Student: A tryptophan sits in a loop at this site on the target, a GFA family protein from Alphaproteobacteria. The binder is a 68-residue minibinder.

Target sequence: MTRAEPKRSGGCACGAVRFKTFGEPVRGGLCHCMTCRKAHAAAFNPFLVFTSEQVEIQGEMKAWESSPGYVRWFCPQCGSRVVGGAEGDQEISLGSFDEPGQFAPQYESWVIRKEPWMPQVADIQFEQNRVP

Starting design: GLEKLFNKAVEKIKKMGGYLTEEDIEEVLYEYFSRQDPEVLEMPEFDKLLKKAVKELKEYMEEERKKR

Structure prediction before any mutation:
Amino acid sequence: MTRAEPKRSGGCACGAVRFKTFGEPVRGGLCHCMTCRKAHAAAFNPFLVFTSEQVEIQGEMKAWESSPGYVRWFCPQCGSRVVGGAEGDQEISLGSFDEPGQFAPQYESWVIRKEPWMPQVADIQFEQNRVP
Amino acid sequence: GLEKLFNKAVEKIKKMGGYLTEEDIEEVLYEYFSRQDPEVLEMPEFDKLLKKAVKELKEYMEEERKKR
């Protein structure tokens, strides 16, 4: 059986890594934790969660295991942080999608690390990790 | 018990190497437990054991840097 048509596409800044996503994300969030801030060179990281079956990725990526069992993948050519995850789930950085304006985070995690100048972005707030 | 789970996590993080701040260590431990044993995050002794693990890992990483 052929796969349904991809709904969205994206990739790294230089184009060496490309991805396609199918259907809608399971959820979307915005993380203020220090790991995300340092890994993405930004004050926060907005992201979309997909199942592995919803994502198709092409191109060489390098891996960094930021915690046991959680891997962050990046383009070795330009350094872009494209996807991270553990078995089963793929967390794609919002900034890696080709078309802006498609997503809004539903929750914020690690708000205890949030820059004091940044406004509240989502109604649901978690001091640390999201609790389902 | 919960202390054994924390000891296991601490040993895994020691094997990863590198230098982490207290904030980084806390986030790594939270990420680990949120995937491995999410029930642990809600246990009353979690915060106390988390602080103990963070201190142990910070001291370990500082000692490892001195060996360079």

How do the two meet?

Tutor: Every structure and effect on binding here comes from computational prediction, not from a laboratory measurement. That tryptophan is the target's W110, and E26, E27 and Y30 of the binder's second helix rest against it. The same helix forms salt bridges with the target's K38 and R113, while the first helix leans on the target's S66, S67 and P68. Each trial is compared with the baseline, the best design so far.

Student: Is V28K expected to be affinity-enhancing or affinity-reducing?

Tutor: Expected to be neither, so the baseline stands. The binder's V28, in the second helix, lies against the target's S67. Lysine keeps that contact and adds a hydrogen bond to the backbone of neighbouring S66, with no evident benefit.

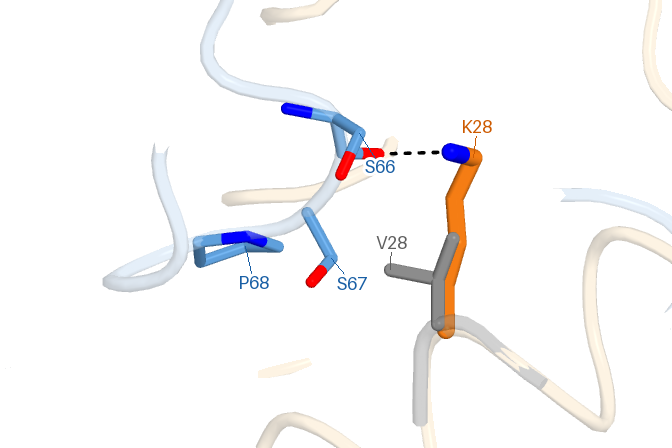
V28K is shown with the old side chain in gray, the new one in orange, and the target's S66, S67 and P68 in blue. The close-ups each come from a single predicted structure, whose polar contacts are dashed; the discussion ignores those that don't recur across predictions.

Student: What verdict would you give V28H?

Tutor: Neutral; predicted binding is flat, and valine stays. Histidine gives up the contact with the target's S67 and only grazes S66. Elsewhere, the binder's E31 gains a hydrogen bond to the target's N129, and its Q36 meets P68, but the first helix loses some packing on S66 and P68. These shifts may cancel out.

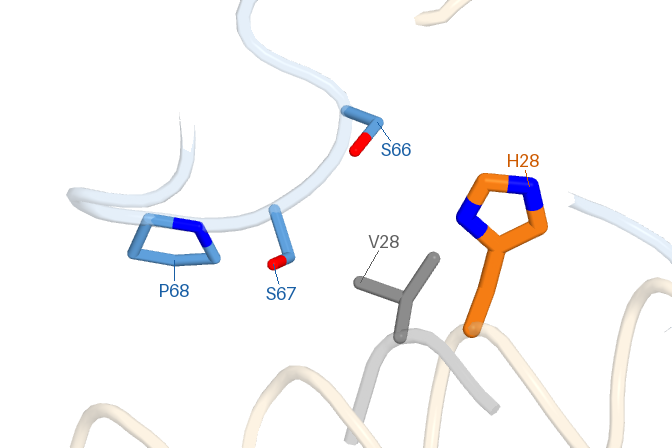
V28H is shown beside the target's S66, S67 and P68.

Student: Can you tell me whether E31P improves or worsens binding?

Tutor: It is predicted to worsen it. The binder's E31 rests on the target's S67 and Y70, whereas the variant cannot be placed reliably, so its contacts are unknown. Proline lacks the backbone amide hydrogen that a helix relies on and may distort the second helix.

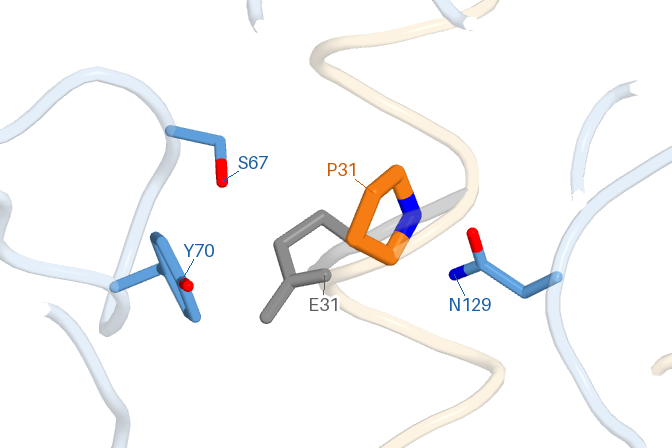
E31P appears with the target's S67, Y70 and N129.

Student: Would swapping the baseline for the T21S variant improve our binder?

Tutor: No, it is a predicted setback. T21 lies in a binder loop and only brushes the target's K38. Serine keeps the hydroxyl and drops a methyl group, yet no dependable complex emerges. So faint a contact doesn't explain the result.

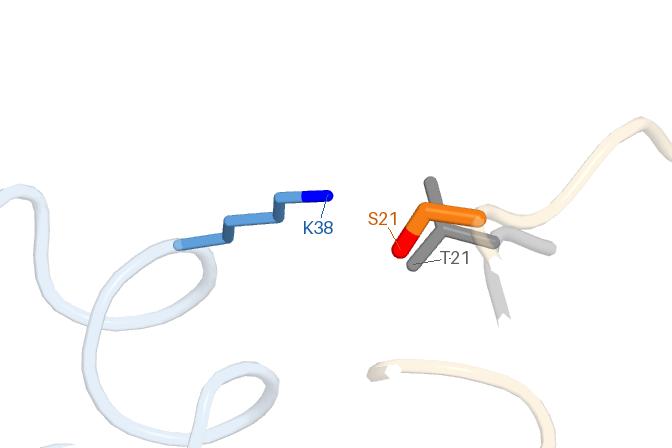
T21S is shown near the target's K38.

Student: Is complex formation favoured or disfavoured by E27Y?

Tutor: Disfavoured, by prediction. The binder's E27 nestles against the target's C33, M34 and W110, hydrogen-bonds to the backbone of M34 and T35 and to the T35 side chain, and forms a salt bridge with R113. The variant's placement is uncertain, but a bulky, neutral ring probably cannot stand in for a carboxylate in that network.

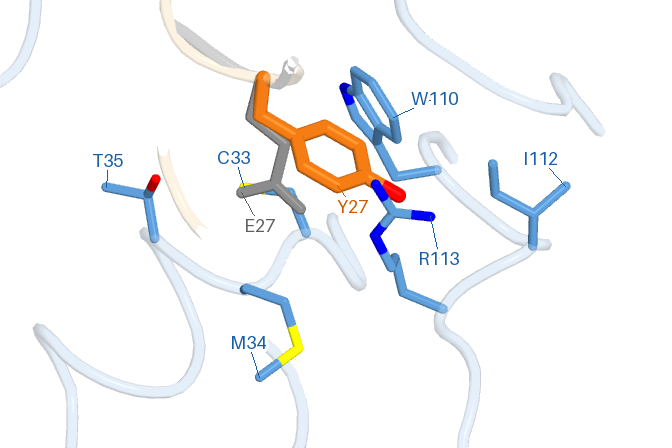
E27Y is laid onto the earlier design's pose among the target's C33, M34, T35, W110, I112 and R113.

Student: Is E31R something I'd regret ordering, binding-wise?

Tutor: Probably; modelled binding gets worse. There is no trustworthy pose to show what becomes of glutamate's packing on the target's S67 and Y70. Arginine suits helices, so with both it and proline faring poorly, glutamate's own size or charge may matter.

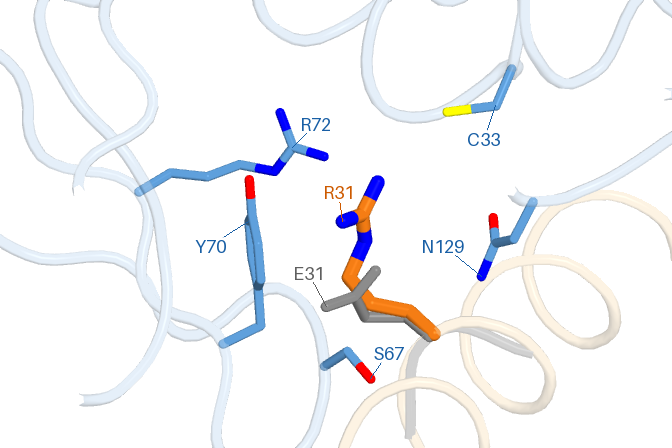
E31R is shown with the target's C33, S67, Y70, R72 and N129.

Student: Is M16I expected to raise or lower affinity?

Tutor: Expected to do neither, so it isn't carried forward. M16, in the binder's first helix, covers the target's S66, S67 and P68. Isoleucine trades S66 for E65, and the binder's R35 slips off the target's Y70. One hydrophobic side chain seems to substitute adequately for the other.

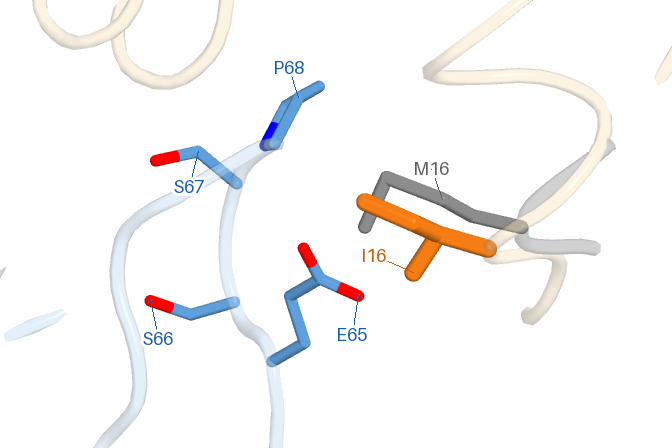
M16I appears beside the target's E65, S66, S67 and P68.

Student: What is your verdict on Y32E?

Tutor: Unfavourable; computed binding goes down. Y32, in the binder's second helix, lies against the target's P68, and the variant finds no convincing position on the target. Aromatic rings pack well on proline, and a charged glutamate likely offers a poor substitute.

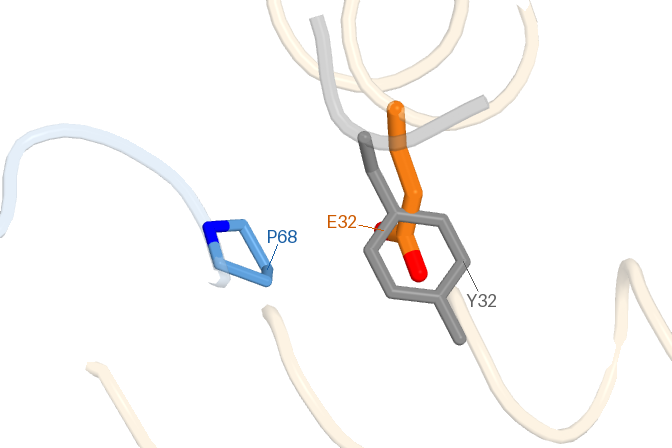
Y32E is shown next to the target's P68.

Student: Does V28Q improve or worsen binding?

Tutor: It worsens it in the prediction. Valine touches the target's S67, but the glutamine complex is too uncertain to read. Since lysine and histidine are tolerated here, neither size nor polarity alone accounts for this.

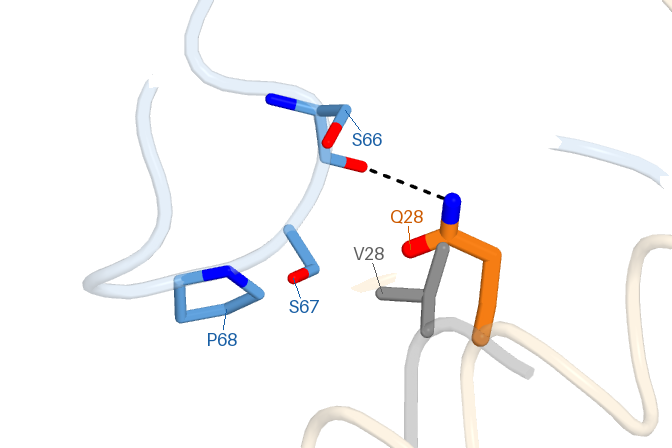
V28Q appears with the target's S66, S67 and P68.

Student: Would trading the baseline for Y30N be an improvement?

Tutor: No, it is predicted to be a lateral change, and the starting design remains the baseline. The binder's Y30 contacts the target's W110 and Q128, and its backbone hydrogen-bonds to N129. Asparagine keeps all but Q128. The binder's E26 also leaves W110, and its S34 loses a hydrogen bond to N129. The ring appears dispensable.

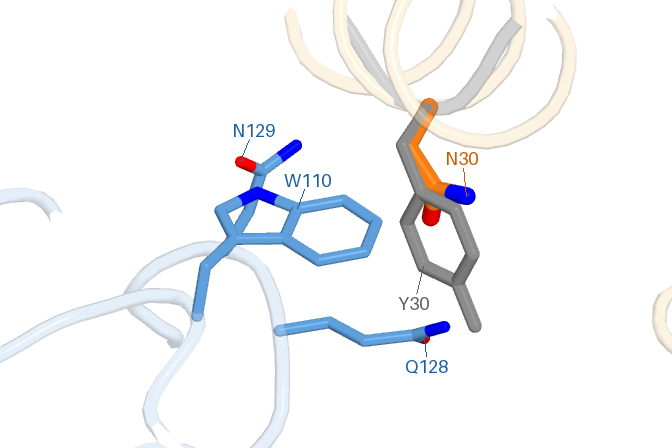
Y30N is shown with the target's W110, Q128 and N129.

Student: Does V28A favour or disfavour complex formation?

Tutor: It is predicted to favour it, and this variant becomes the baseline. Alanine touches the target's S67 just as valine does, so the contacts alone don't explain the gain. A small side chain may let the helix sit more comfortably, and alanine is also a better helix former.

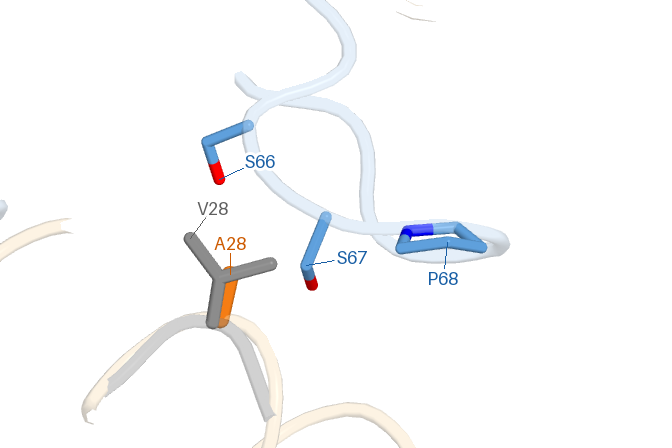
V28A appears beside the target's S66, S67 and P68.

Student: Would I regret ordering M16L on that baseline?

Tutor: No, it improves predicted binding and is carried forward with A28. In the baseline, methionine spans the target's E65, S66, S67 and P68; leucine keeps all but S66. The backbone of the binder's A28 gains a hydrogen bond to S67. The binder's R35 gives up the target's Y70 and a salt bridge with E91, instead touching G69 and hydrogen-bonding to the P68 backbone. Given isoleucine's neutral result, albeit on an earlier baseline, shape may count as well as hydrophobicity.

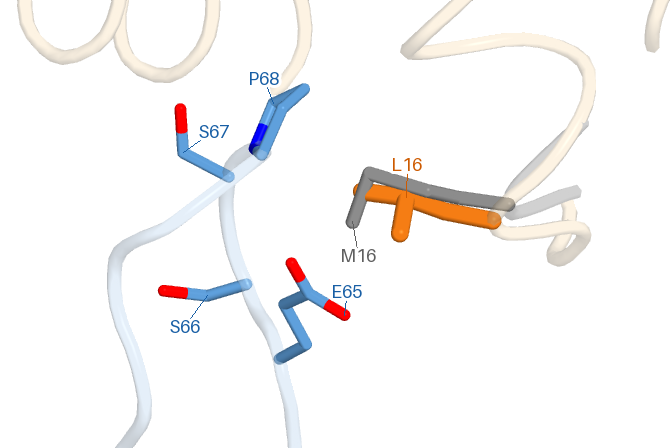
M16L is shown against the target's E65, S66, S67 and P68.

Student: Should I expect E26I to enhance or reduce affinity?

Tutor: Expect a large reduction, so glutamate stays. The binder's E26 rests on the target's W110 and pairs with R113. Isoleucine keeps the tryptophan contact but cannot make the salt bridge. The binder's A28 also loses its hydrogen bond to S67, though its R35 returns to the target's Y70. The missing charge pair is the likeliest cause.

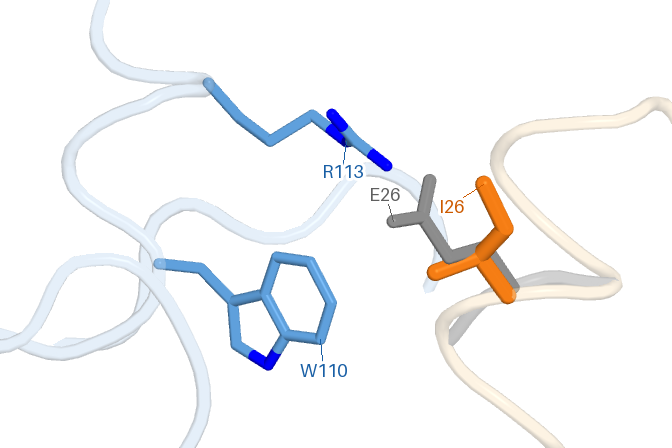
E26I appears with the target's W110 and R113.

Student: How would you judge D24E for binding the target?

Tutor: Very favourable; predicted binding goes up sharply, and the replacement joins the baseline. D24, in the binder's second helix, already forms a salt bridge with the target's K38. Glutamate, one methylene longer, keeps the bridge and also packs against that lysine, while the backbone of the binder's E23 gains a hydrogen bond to the target's R113. The extra reach plausibly gives a better fit.

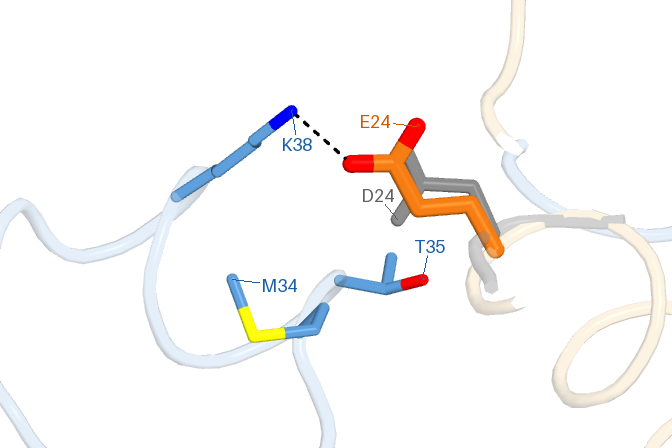
D24E is shown beside the target's M34, T35 and K38.

Student: Can you tell me whether A28L helps or harms binding?

Tutor: It is predicted to harm it greatly, so alanine stays. Leucine presses on the target's S66 and S67, but the backbone hydrogen bond to S67 disappears, even as the binder's Y30 regains one to the target's N129. Leucine may hold the helix away. Lysine and histidine are large too, but they only match valine, which itself trails alanine.

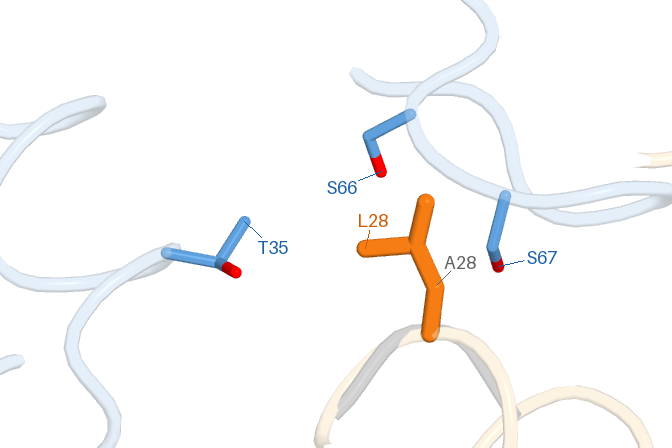
A28L appears with the target's T35, S66 and S67.

Student: Would swapping the baseline for the L16R variant improve things?

Tutor: No, the prediction is a major setback. Leucine sits against the target's E65, S67 and P68, whereas arginine merely skims W64, E65 and S66, and the binder's A28 loses its hydrogen bond to S67. Despite the nearby glutamate, this patch seems to prefer nonpolar packing to a positive charge.

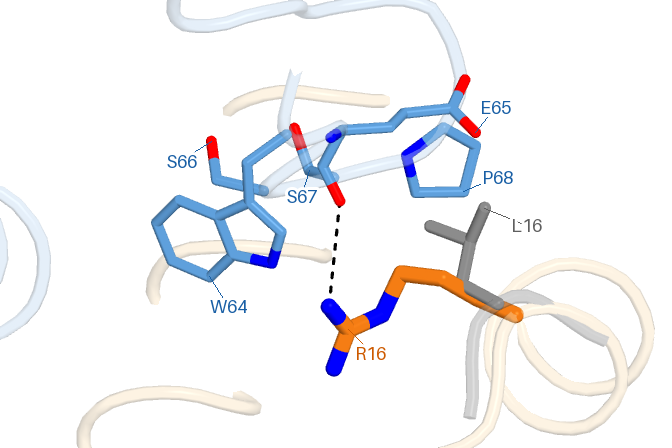
L16R is shown with the target's W64, E65, S66, S67 and P68.

Student: Is complex formation favoured or disfavoured by E24L?

Tutor: Neither; modelled formation is about the same, and E24 stays. Leucine loses the salt bridge but still lies against the target's K38 and also reaches M34 and T35. The binder's E23 and A28 add packing on M34 and S67, respectively. This suggests that broader packing can make up for the charge pair.

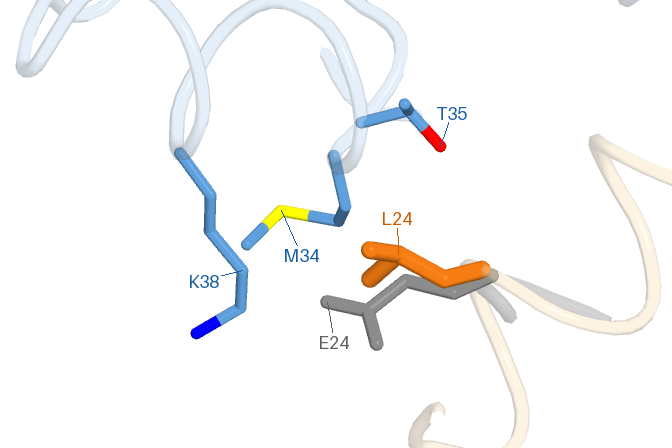
E24L appears beside the target's M34, T35 and K38.

Student: Which design ranks best overall?

Tutor: The one carrying M16L, D24E and V28A, which is predicted to bind far better than the start, with a confidently modelled interface.

Final design: GLEKLFNKAVEKIKKLGGYLTEEEIEEALYEYFSRQDPEVLEMPEFDKLLKKAVKELKEYMEEERKKR

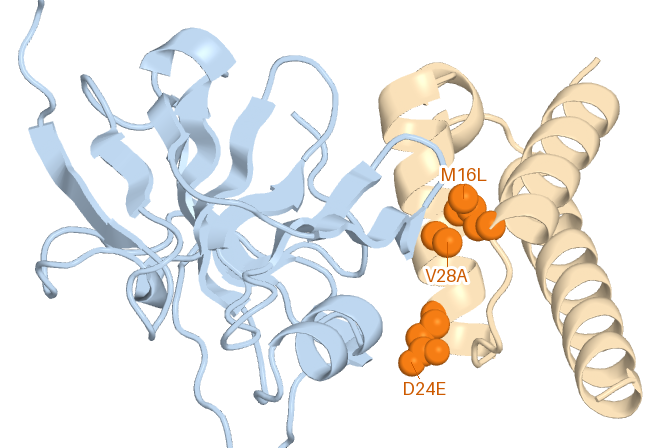
The whole final complex shows the target in pale blue and the binder in pale orange, with the side chains changed by M16L, D24E and V28A as orange spheres.

Student: So what does this target want from a binder?

Tutor: The predictions favour glutamates at binder positions 26 and 27, both resting on the target's W110 and pairing with R113, with E27 also bonding to M34 and T35. At position 24 they favour a side chain that packs on the target's K38, with glutamate and leucine about equal. Facing the target's S67 and P68, they prefer leucine at 16, a small alanine at 28 and the tyrosine ring at 32. The binder's T21 and E31 are best kept, though the reasons are less clear, while position 30 tolerates asparagine.

The largest predicted losses come from isoleucine at 26, leucine at 28 and arginine at 16. So avoid removing the charge that faces R113, crowding the close approach to S67, or exchanging the nonpolar packing on P68 for a charged side chain.